Reading the interface of a minibinder with a DUF305 protein

The binder covers a mostly helical surface of a DUF305 domain-containing protein from Cereibacter azotoformans, where nonpolar side chains lie among charged and polar ones. This 92-residue minibinder meets it with its third and fourth helices and the loop between them. All structures here are models, and the effects on binding are computed estimates that no experiment has tested.

Target sequence: MMQMRHGGGAASEGFGAVMQRMQGAMMMAMAIGDPDLAFACGMIPHHQGAISIVRTVQQHGKDQTIKAMAQKMIDDQTQEIKELTDWIGQHGQR

Starting binder: MSEEERERRMRELKAELIKVLEEEAAKTENPEVKEAIEKLIAVLRGEGSVFPPKAAVGEAFRRLLRAVPADSPDAEMRIDVVPLVVEILELN

Backbone model:
Amino acid sequence: MMQMRHGGGAASEGFGAVMQRMQGAMMMAMAIGDPDLAFACGMIPHHQGAISIVRTVQQHGKDQTIKAMAQKMIDDQTQEIKELTDWIGQHGQR
Amino acid sequence: MSEEERERRMRELKAELIKVLEEEAAKTENPEVKEAIEKLIAVLRGEGSVFPPKAAVGEAFRRLLRAVPADSPDAEMRIDVVPLVVEILELN
Repeated sequence: MMQMRHGGGAASEGFGAVMQRMQGAMMMAMAIGDPDLAFACGMIPHHQGAISIVRTVQQHGKDQTIKAMAQKMIDDQTQEIKELTDWIGQHGQR
Repeated sequence: MSEEERERRMRELKAELIKVLEEEAAKTENPEVKEAIEKLIAVLRGEGSVFPPKAAVGEAFRRLLRAVPADSPDAEMRIDVVPLVVEILELN
């Protein structure tokens, strides 16, 4: 069993757990035969995990430039998740 | 894959997804999210075929994820729910 070592408390543990769940979900997506569906399937957990990680770091960060960059990343990826979700919902019905 | 293998795999996927969904329904404080979860579970448990109707799965999936803001405590369910839903759609 490999465990990431963290220098902090609950926030650091949450980071590692989210990353492991993202990796597992993206590995499942890579087994999908349709490459368009595999991309959409893998990118939603990727983006959701990234948002969770960035939000955790934003909570503890102090630099306003980094916080603004983090917020832009959250906003952009939130919109992409919405678009990918709609695409999957429509194309999965074929 | 044989039809019996496909059916076995579909039952496994549905059971795993329902387990995840039930855990999320128990945790969420958002009644809209809870209702959307229950709708998807109902589609997965539908009568007749092991294979749930693809259109019903897609619609319930879209409604569930649209009910969950990316900044909410419920948002991380996407990590676990999306691959299972997509595999169900693909296997069907």

Mutations are always in the binder, and target residues are labelled as such. Each candidate is built on and compared with the baseline, the best design so far.

1. Q: Relative to the baseline, is R78H predicted to be a tighter or a looser binder? A: Much looser, in the prediction. R78, on helix 4, lies against target I44, Q48 and I81 and hydrogen-bonds to Q48. With histidine, no reliable pose emerges. The shorter ring probably cannot match arginine's reach.

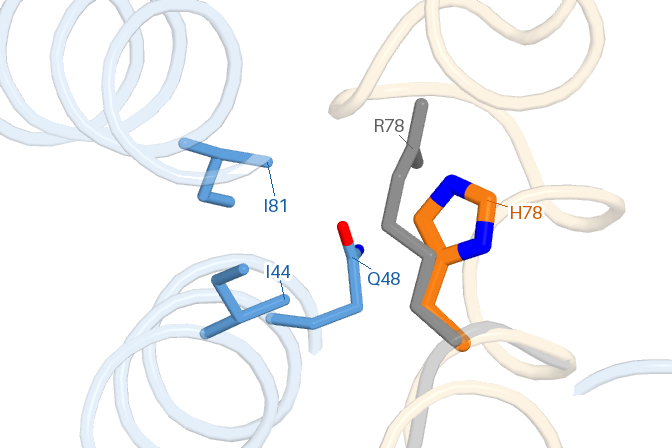
R78H near target I44, Q48 and I81, with the old side chain gray, the new one orange and target residues blue. In every panel, a dashed line is a polar contact in that particular model; some don't hold up in repeat predictions, and the text doesn't count them.

2. Q: Is F61Y/I79V predicted to strengthen or weaken binding? A: Predicted to weaken it greatly. F61, on helix 3, touches target T85 and I88, while I79, on helix 4, meets target R21, M22, P45 and Q48. The candidate has no dependable placement, so the added hydroxyl and the shortened side chain cannot be judged separately.

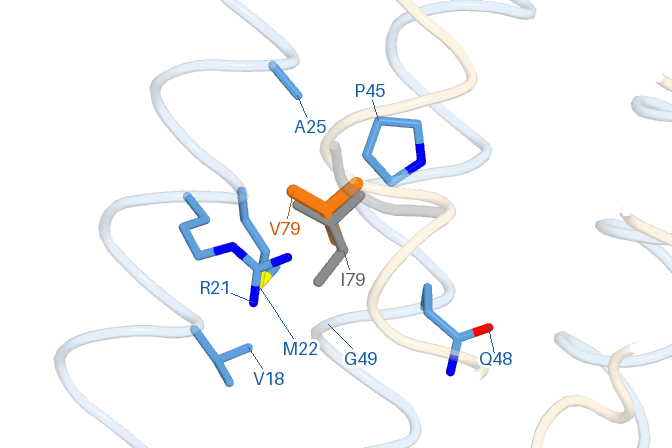
I79V near target R21, M22, P45 and Q48.

3. Q: Is the modeled effect of I79M on affinity enhancing, neutral or detrimental? A: Enhancing, in the model. Methionine keeps isoleucine's neighbors, target R21, M22, P45 and Q48, so no new partner explains the gain. Its flexible, unbranched chain may fit among them better. I79M joins the baseline.

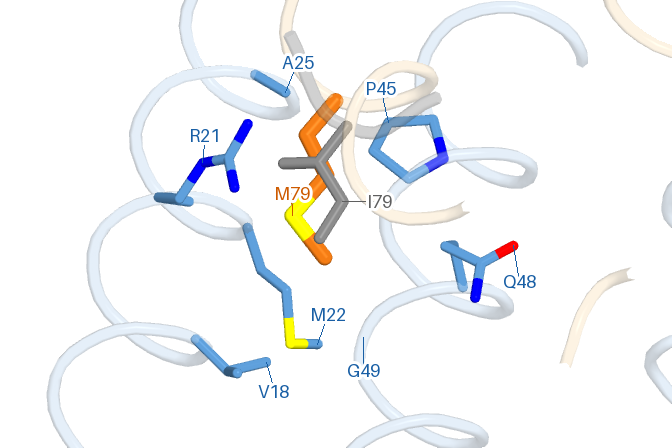
I79M among target R21, M22, P45 and Q48.

4. Q: Is R62H/E76L expected to bind more tightly or more loosely than the baseline? A: Far more loosely, by prediction. On helix 3, H62 trades a salt bridge to target D86 for a hydrogen bond. On helix 4, L76 keeps a backbone hydrogen bond to target R21 but loses glutamate's salt bridge there and its hydrogen bond to target S52. Binder R66 also loses its bridge to target D86. Lost charge pairing is a plausible cause.

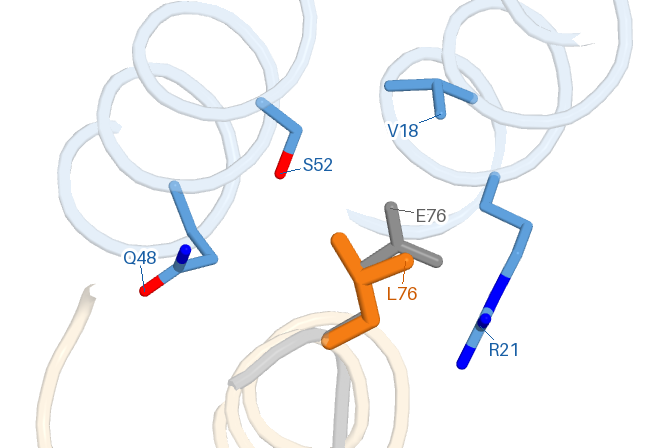
E76L near target R21, Q48 and S52.

5. Q: Should G58S/F61A/E76D strengthen or weaken predicted binding? A: It is predicted to weaken it. G58, on helix 3, grazes target G89, whereas serine makes no lasting contact. A61 gives up the ring's packing on target T85 and I88. The shorter D76 still hydrogen-bonds to target R21 and S52 but lacks the salt bridge. Any of these losses could contribute.

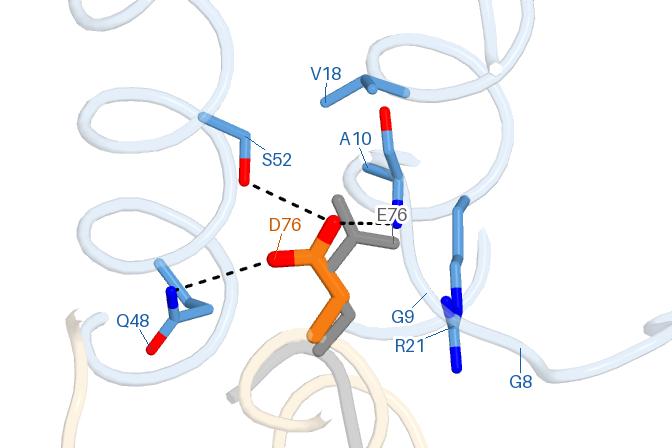
E76D near target R21, Q48 and S52.

6. Q: How does E90L affect computed affinity: enhancing, neutral or detrimental? A: Detrimental, as computed. E90, near the end of helix 4, rests on target I32 and hydrogen-bonds to the backbone of target loop residues G33 and D34. Leucine touches target I32 and L37 but cannot form those bonds, and the extra packing apparently does not compensate.

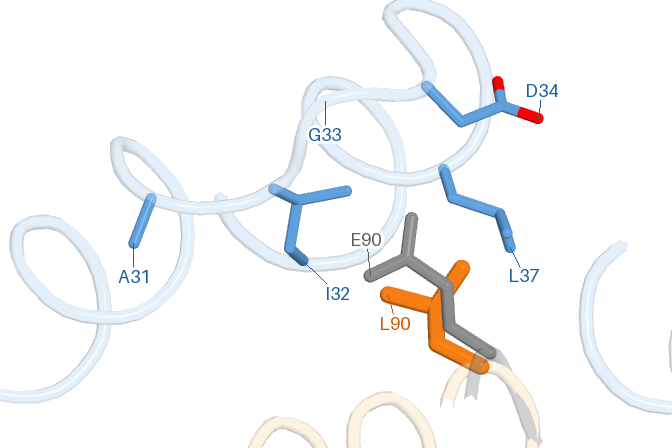
E90L near target I32, G33, D34 and L37.

7. Q: Is A70D a tighter or a looser binder in the model? A: Neither; predicted affinity matches the baseline. This loop residue stays on target T78, moves its backbone hydrogen bond from target Q48 to R55, and gains a salt bridge to target K82. The cost of stripping water from the charges may cancel that gain. A70 stays.

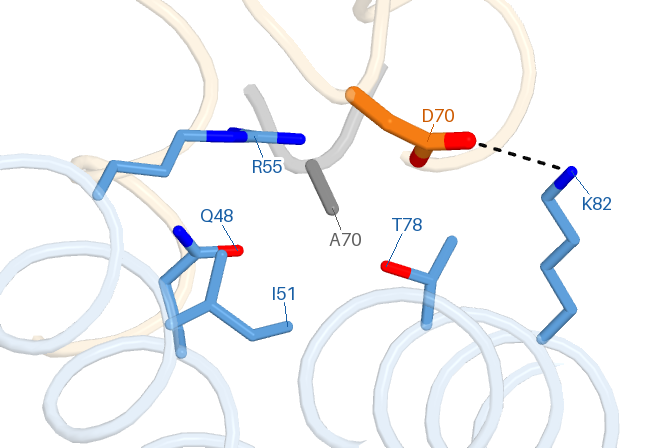
A70D near target Q48, R55, T78 and K82.

8. Q: Is V82E/L84Y/L89H predicted to strengthen or weaken binding? A: Predicted to weaken it sharply. These helix 4 residues normally pack on the target: V82 on C41 and I44, L84 on M28, and L89 on G92. The candidate cannot be placed with confidence. A charge against nonpolar target I44 is a likely problem, though it is not tested alone.

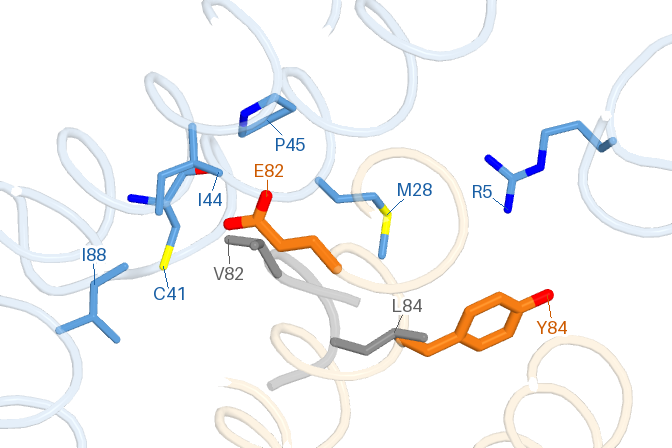
V82E and L84Y near target M28, C41 and I44.

9. Q: Is the predicted effect of A55L enhancing, neutral or detrimental? A: Detrimental to predicted affinity. Alanine and leucine alike touch target Q93 from helix 3. The larger side chain finds no new partner, and the contacts leave the decline unexplained.

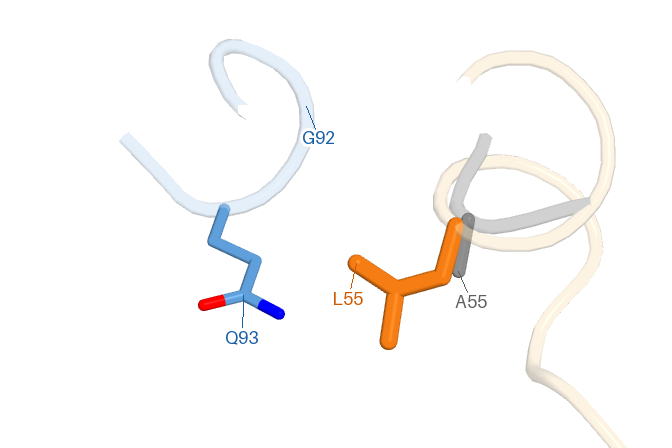
A55L beside target G92 and Q93.

10. Q: Compared with the baseline, is A75S expected to be tighter or looser? A: Neither; expected affinity is about the same. On helix 4, serine replaces alanine's packing against target Q48 with a hydrogen bond to it, seemingly an even trade. A75 stays.

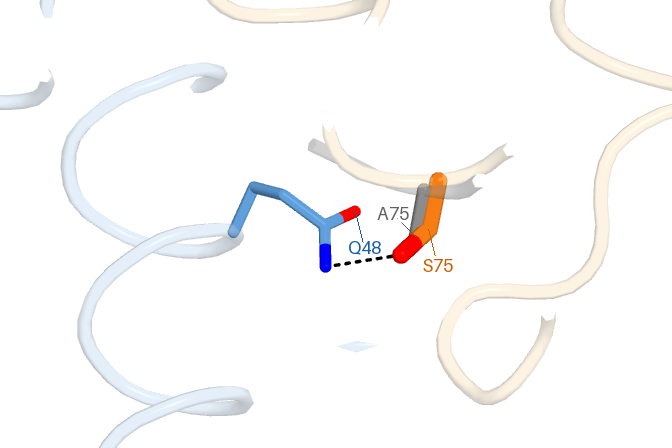
A75S beside target Q48.

11. Q: Does the model have D80E/E90D strengthening or weakening binding? A: Strengthening it, in the model. Both helix 4 positions stay acidic. E80 keeps the salt bridge to target R21. D90 keeps target I32 and the hydrogen bond to the target G33 backbone, though not to D34, and binder E87 now reaches target I32. The adjusted lengths may fit better, but neither mutation can claim the credit. Both enter the baseline.

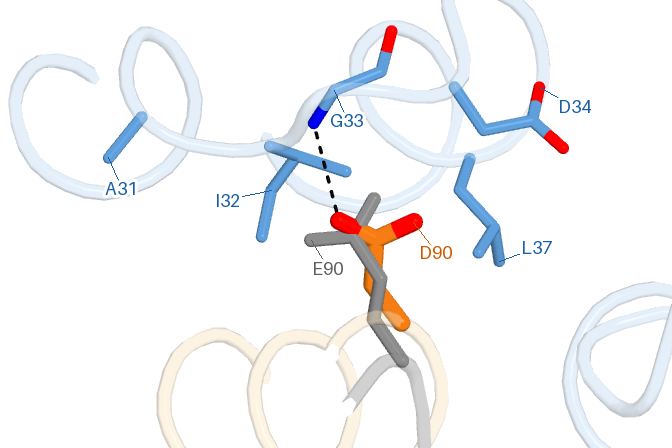
E90D near target I32, G33 and D34.

12. Q: For predicted affinity, is L65Y/E76H/L89S enhancing, neutral or detrimental? A: Strongly detrimental, by prediction. The mutations alter helix 3 packing on target T85, remove the acid that pairs with target R21, and shrink the side chain on target G92. No trustworthy pose remains to show which matters most.

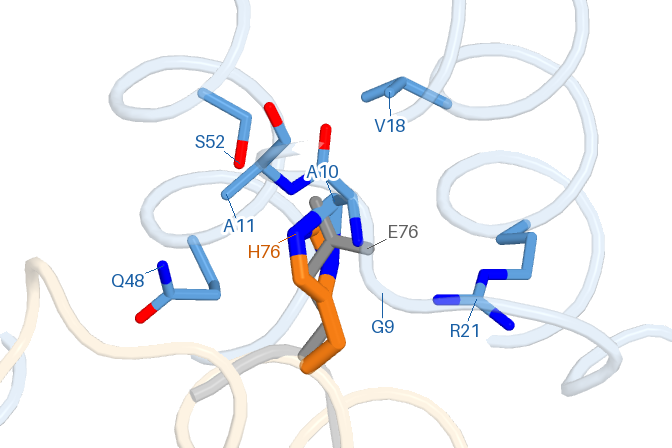
E76H near target R21, Q48 and S52.

13. Q: Is R66Y/A70P/E87L modeled as tighter or looser than the baseline? A: Tighter, as modeled. On helix 3, Y66 replaces a salt bridge to target D86 with a hydrogen bond and lies across target K82, T85 and D86. P70 keeps alanine's contacts and adds target I51 and I81. L87, on helix 4, only brushes target M28 and I32, where glutamate packed on I32. Broader packing may outweigh the losses, which include binder D90's bond to target G33. All three are carried forward.

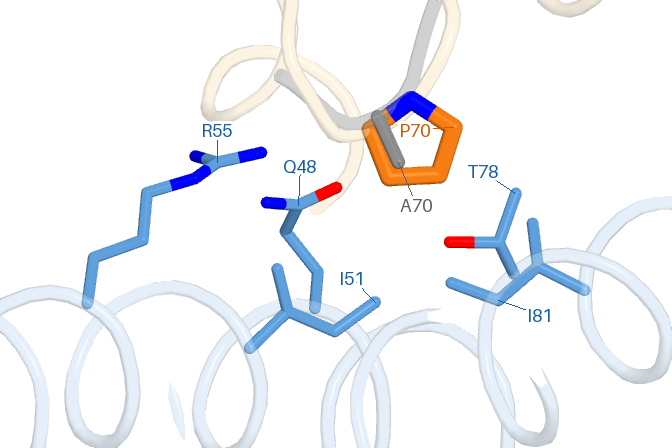
A70P near target Q48, I51, T78 and I81.

14. Q: Is A55H/R62E/D90M predicted to strengthen or weaken binding? A: Predicted to weaken it greatly. H55, like alanine, hardly meets target Q93. E62 loses the salt bridge to target D86 and brings a like charge to that area. M90 keeps target L37 but loses I32. Binder F61 also leaves target T85 and I88, so the damage may have several sources.

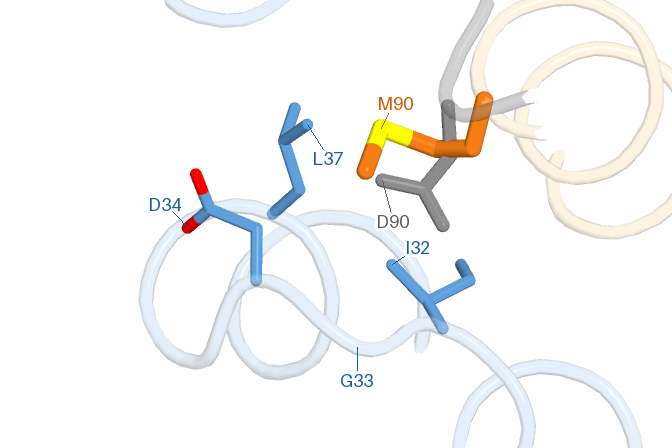
D90M near target I32, G33, D34 and L37.

15. Q: On the present baseline, is the computed effect of R78H enhancing, neutral or detrimental? A: Strongly detrimental again, as computed. Histidine still touches target Q48 but loses the hydrogen bond to it and the packing on target I44. Binder P70 also slips off target I51 and I81, suggesting that arginine supports neighboring contacts.

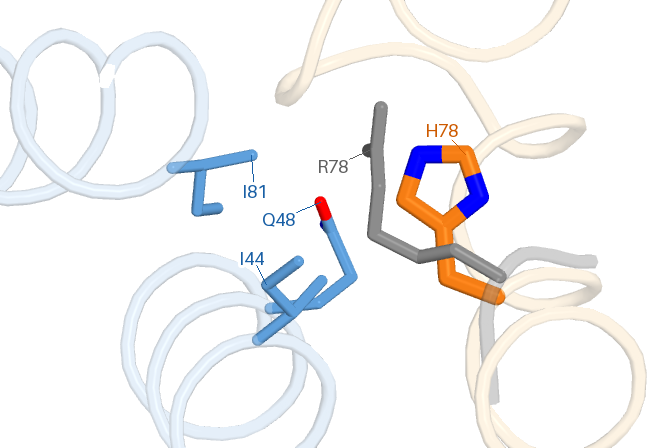
R78H near target I44, Q48 and I81.

16. Q: Is P70Y expected to be a tighter or a looser binder? A: Neither; predicted affinity is essentially level. Tyrosine retains the backbone hydrogen bond to target Q48 and packing on target T78 and I81, while exchanging target I51 for K82. Binder Y66 loses target K82 and T85, so contacts seem merely redistributed. P70 stays.

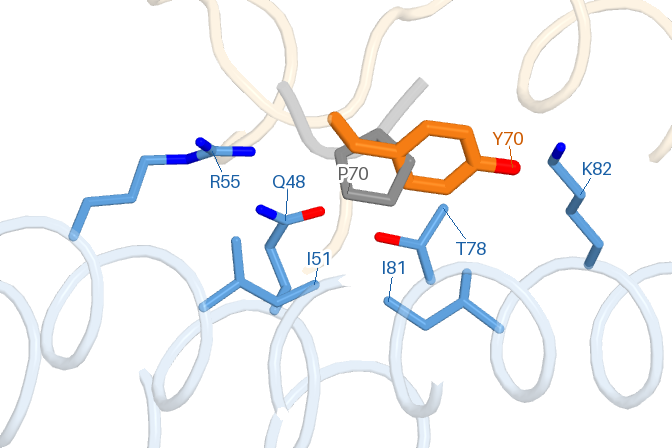
P70Y near target Q48, I51, T78, I81 and K82.

17. Q: Should R78F strengthen or weaken binding in the model? A: It is predicted to weaken it greatly. Phenylalanine only skims target I44, and its ring cannot replace arginine's hydrogen bond to target Q48. Together with the histidine results, this suggests the site needs a long, flexible chain with a polar tip.

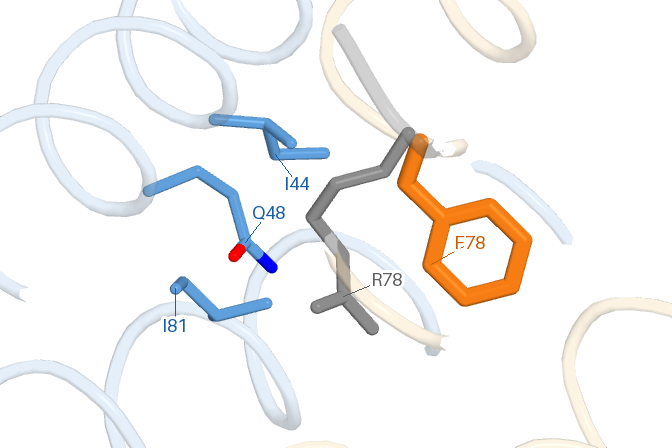
R78F near target I44, Q48 and I81.

18. Q: Is the modeled effect of V86G enhancing, neutral or detrimental? A: Enhancing, in the model. V86, on helix 4, packs against target I32, L37, C41 and I88, contacts that glycine largely gives up. However, binder P83 gains target A29, binder L87 settles on target M28, and binder A55 forms a backbone hydrogen bond with target G92. Glycine usually destabilizes helices, but removing bulk here may let the binder seat better. V86G joins the baseline.

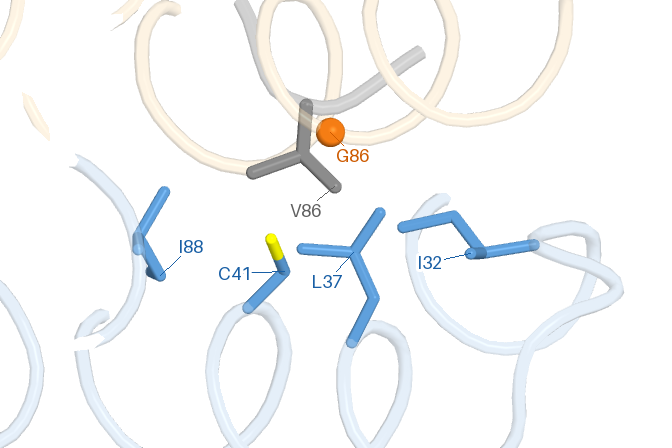
V86G near target I32, L37, C41 and I88.

19. Q: Relative to the baseline, is R62N predicted to be tighter or looser? A: Neither; predicted binding hardly changes. In this baseline, R62 rests on target T85 with no salt bridge to target D86. Asparagine lightly touches target T85, D86 and G89, so there is probably little to lose. R62 stays.

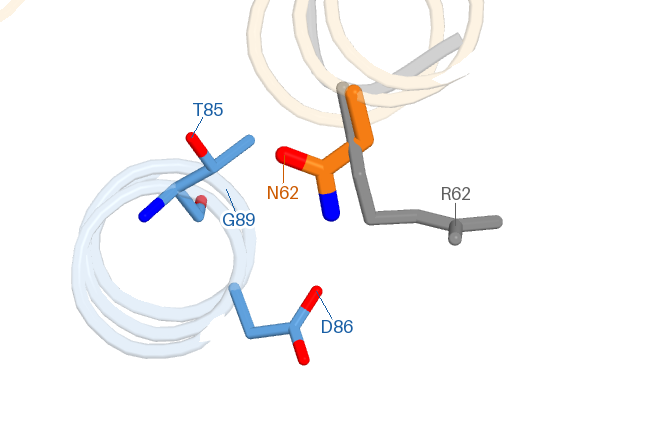
R62N near target T85, D86 and G89.

The best design is candidate 18, which carries R66Y/A70P/I79M/D80E/V86G/E87L/E90D. It has a confidently modeled interface and is predicted to bind far better than the starting design.

Final binder: MSEEERERRMRELKAELIKVLEEEAAKTENPEVKEAIEKLIAVLRGEGSVFPPKAAVGEAFRRLLYAVPPDSPDAEMRMEVVPLVGLILDLN

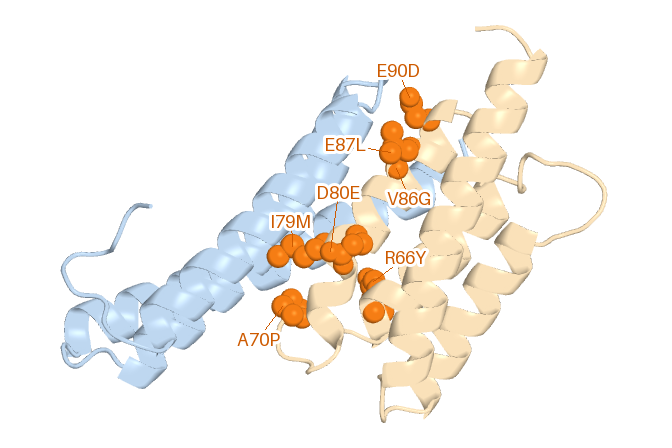
The final complex, with the target pale blue, the binder pale orange and side chains that differ from the start as orange spheres.

What does this target want? On helix 4, the predictions favor arginine at binder position 78, spanning target I44 and Q48, and methionine at 79, against target M22 and P45. They favor glycine over valine at 86, and a carboxylate at 90 that can reach the backbone around target G33.

Other preferences rest on combined mutations and are less certain. The favored designs have glutamates at binder 76 and 80 facing target R21, and nonpolar residues at 82, 83, 84 and 87 along target I44, C41, M28 and I32. Binder F61, L65 and Y66 cover target T85 and its neighbors, and proline suits loop position 70, although that site tolerates variety.

The predictions argue against rings at binder 78, leucine at 55 or 90 and, more tentatively, losing the glutamate at 76 or placing a charge at 82. An added hydrogen bond or salt bridge does not by itself ensure a predicted gain, while a smaller side chain can be favored when its neighbors fit better as a result.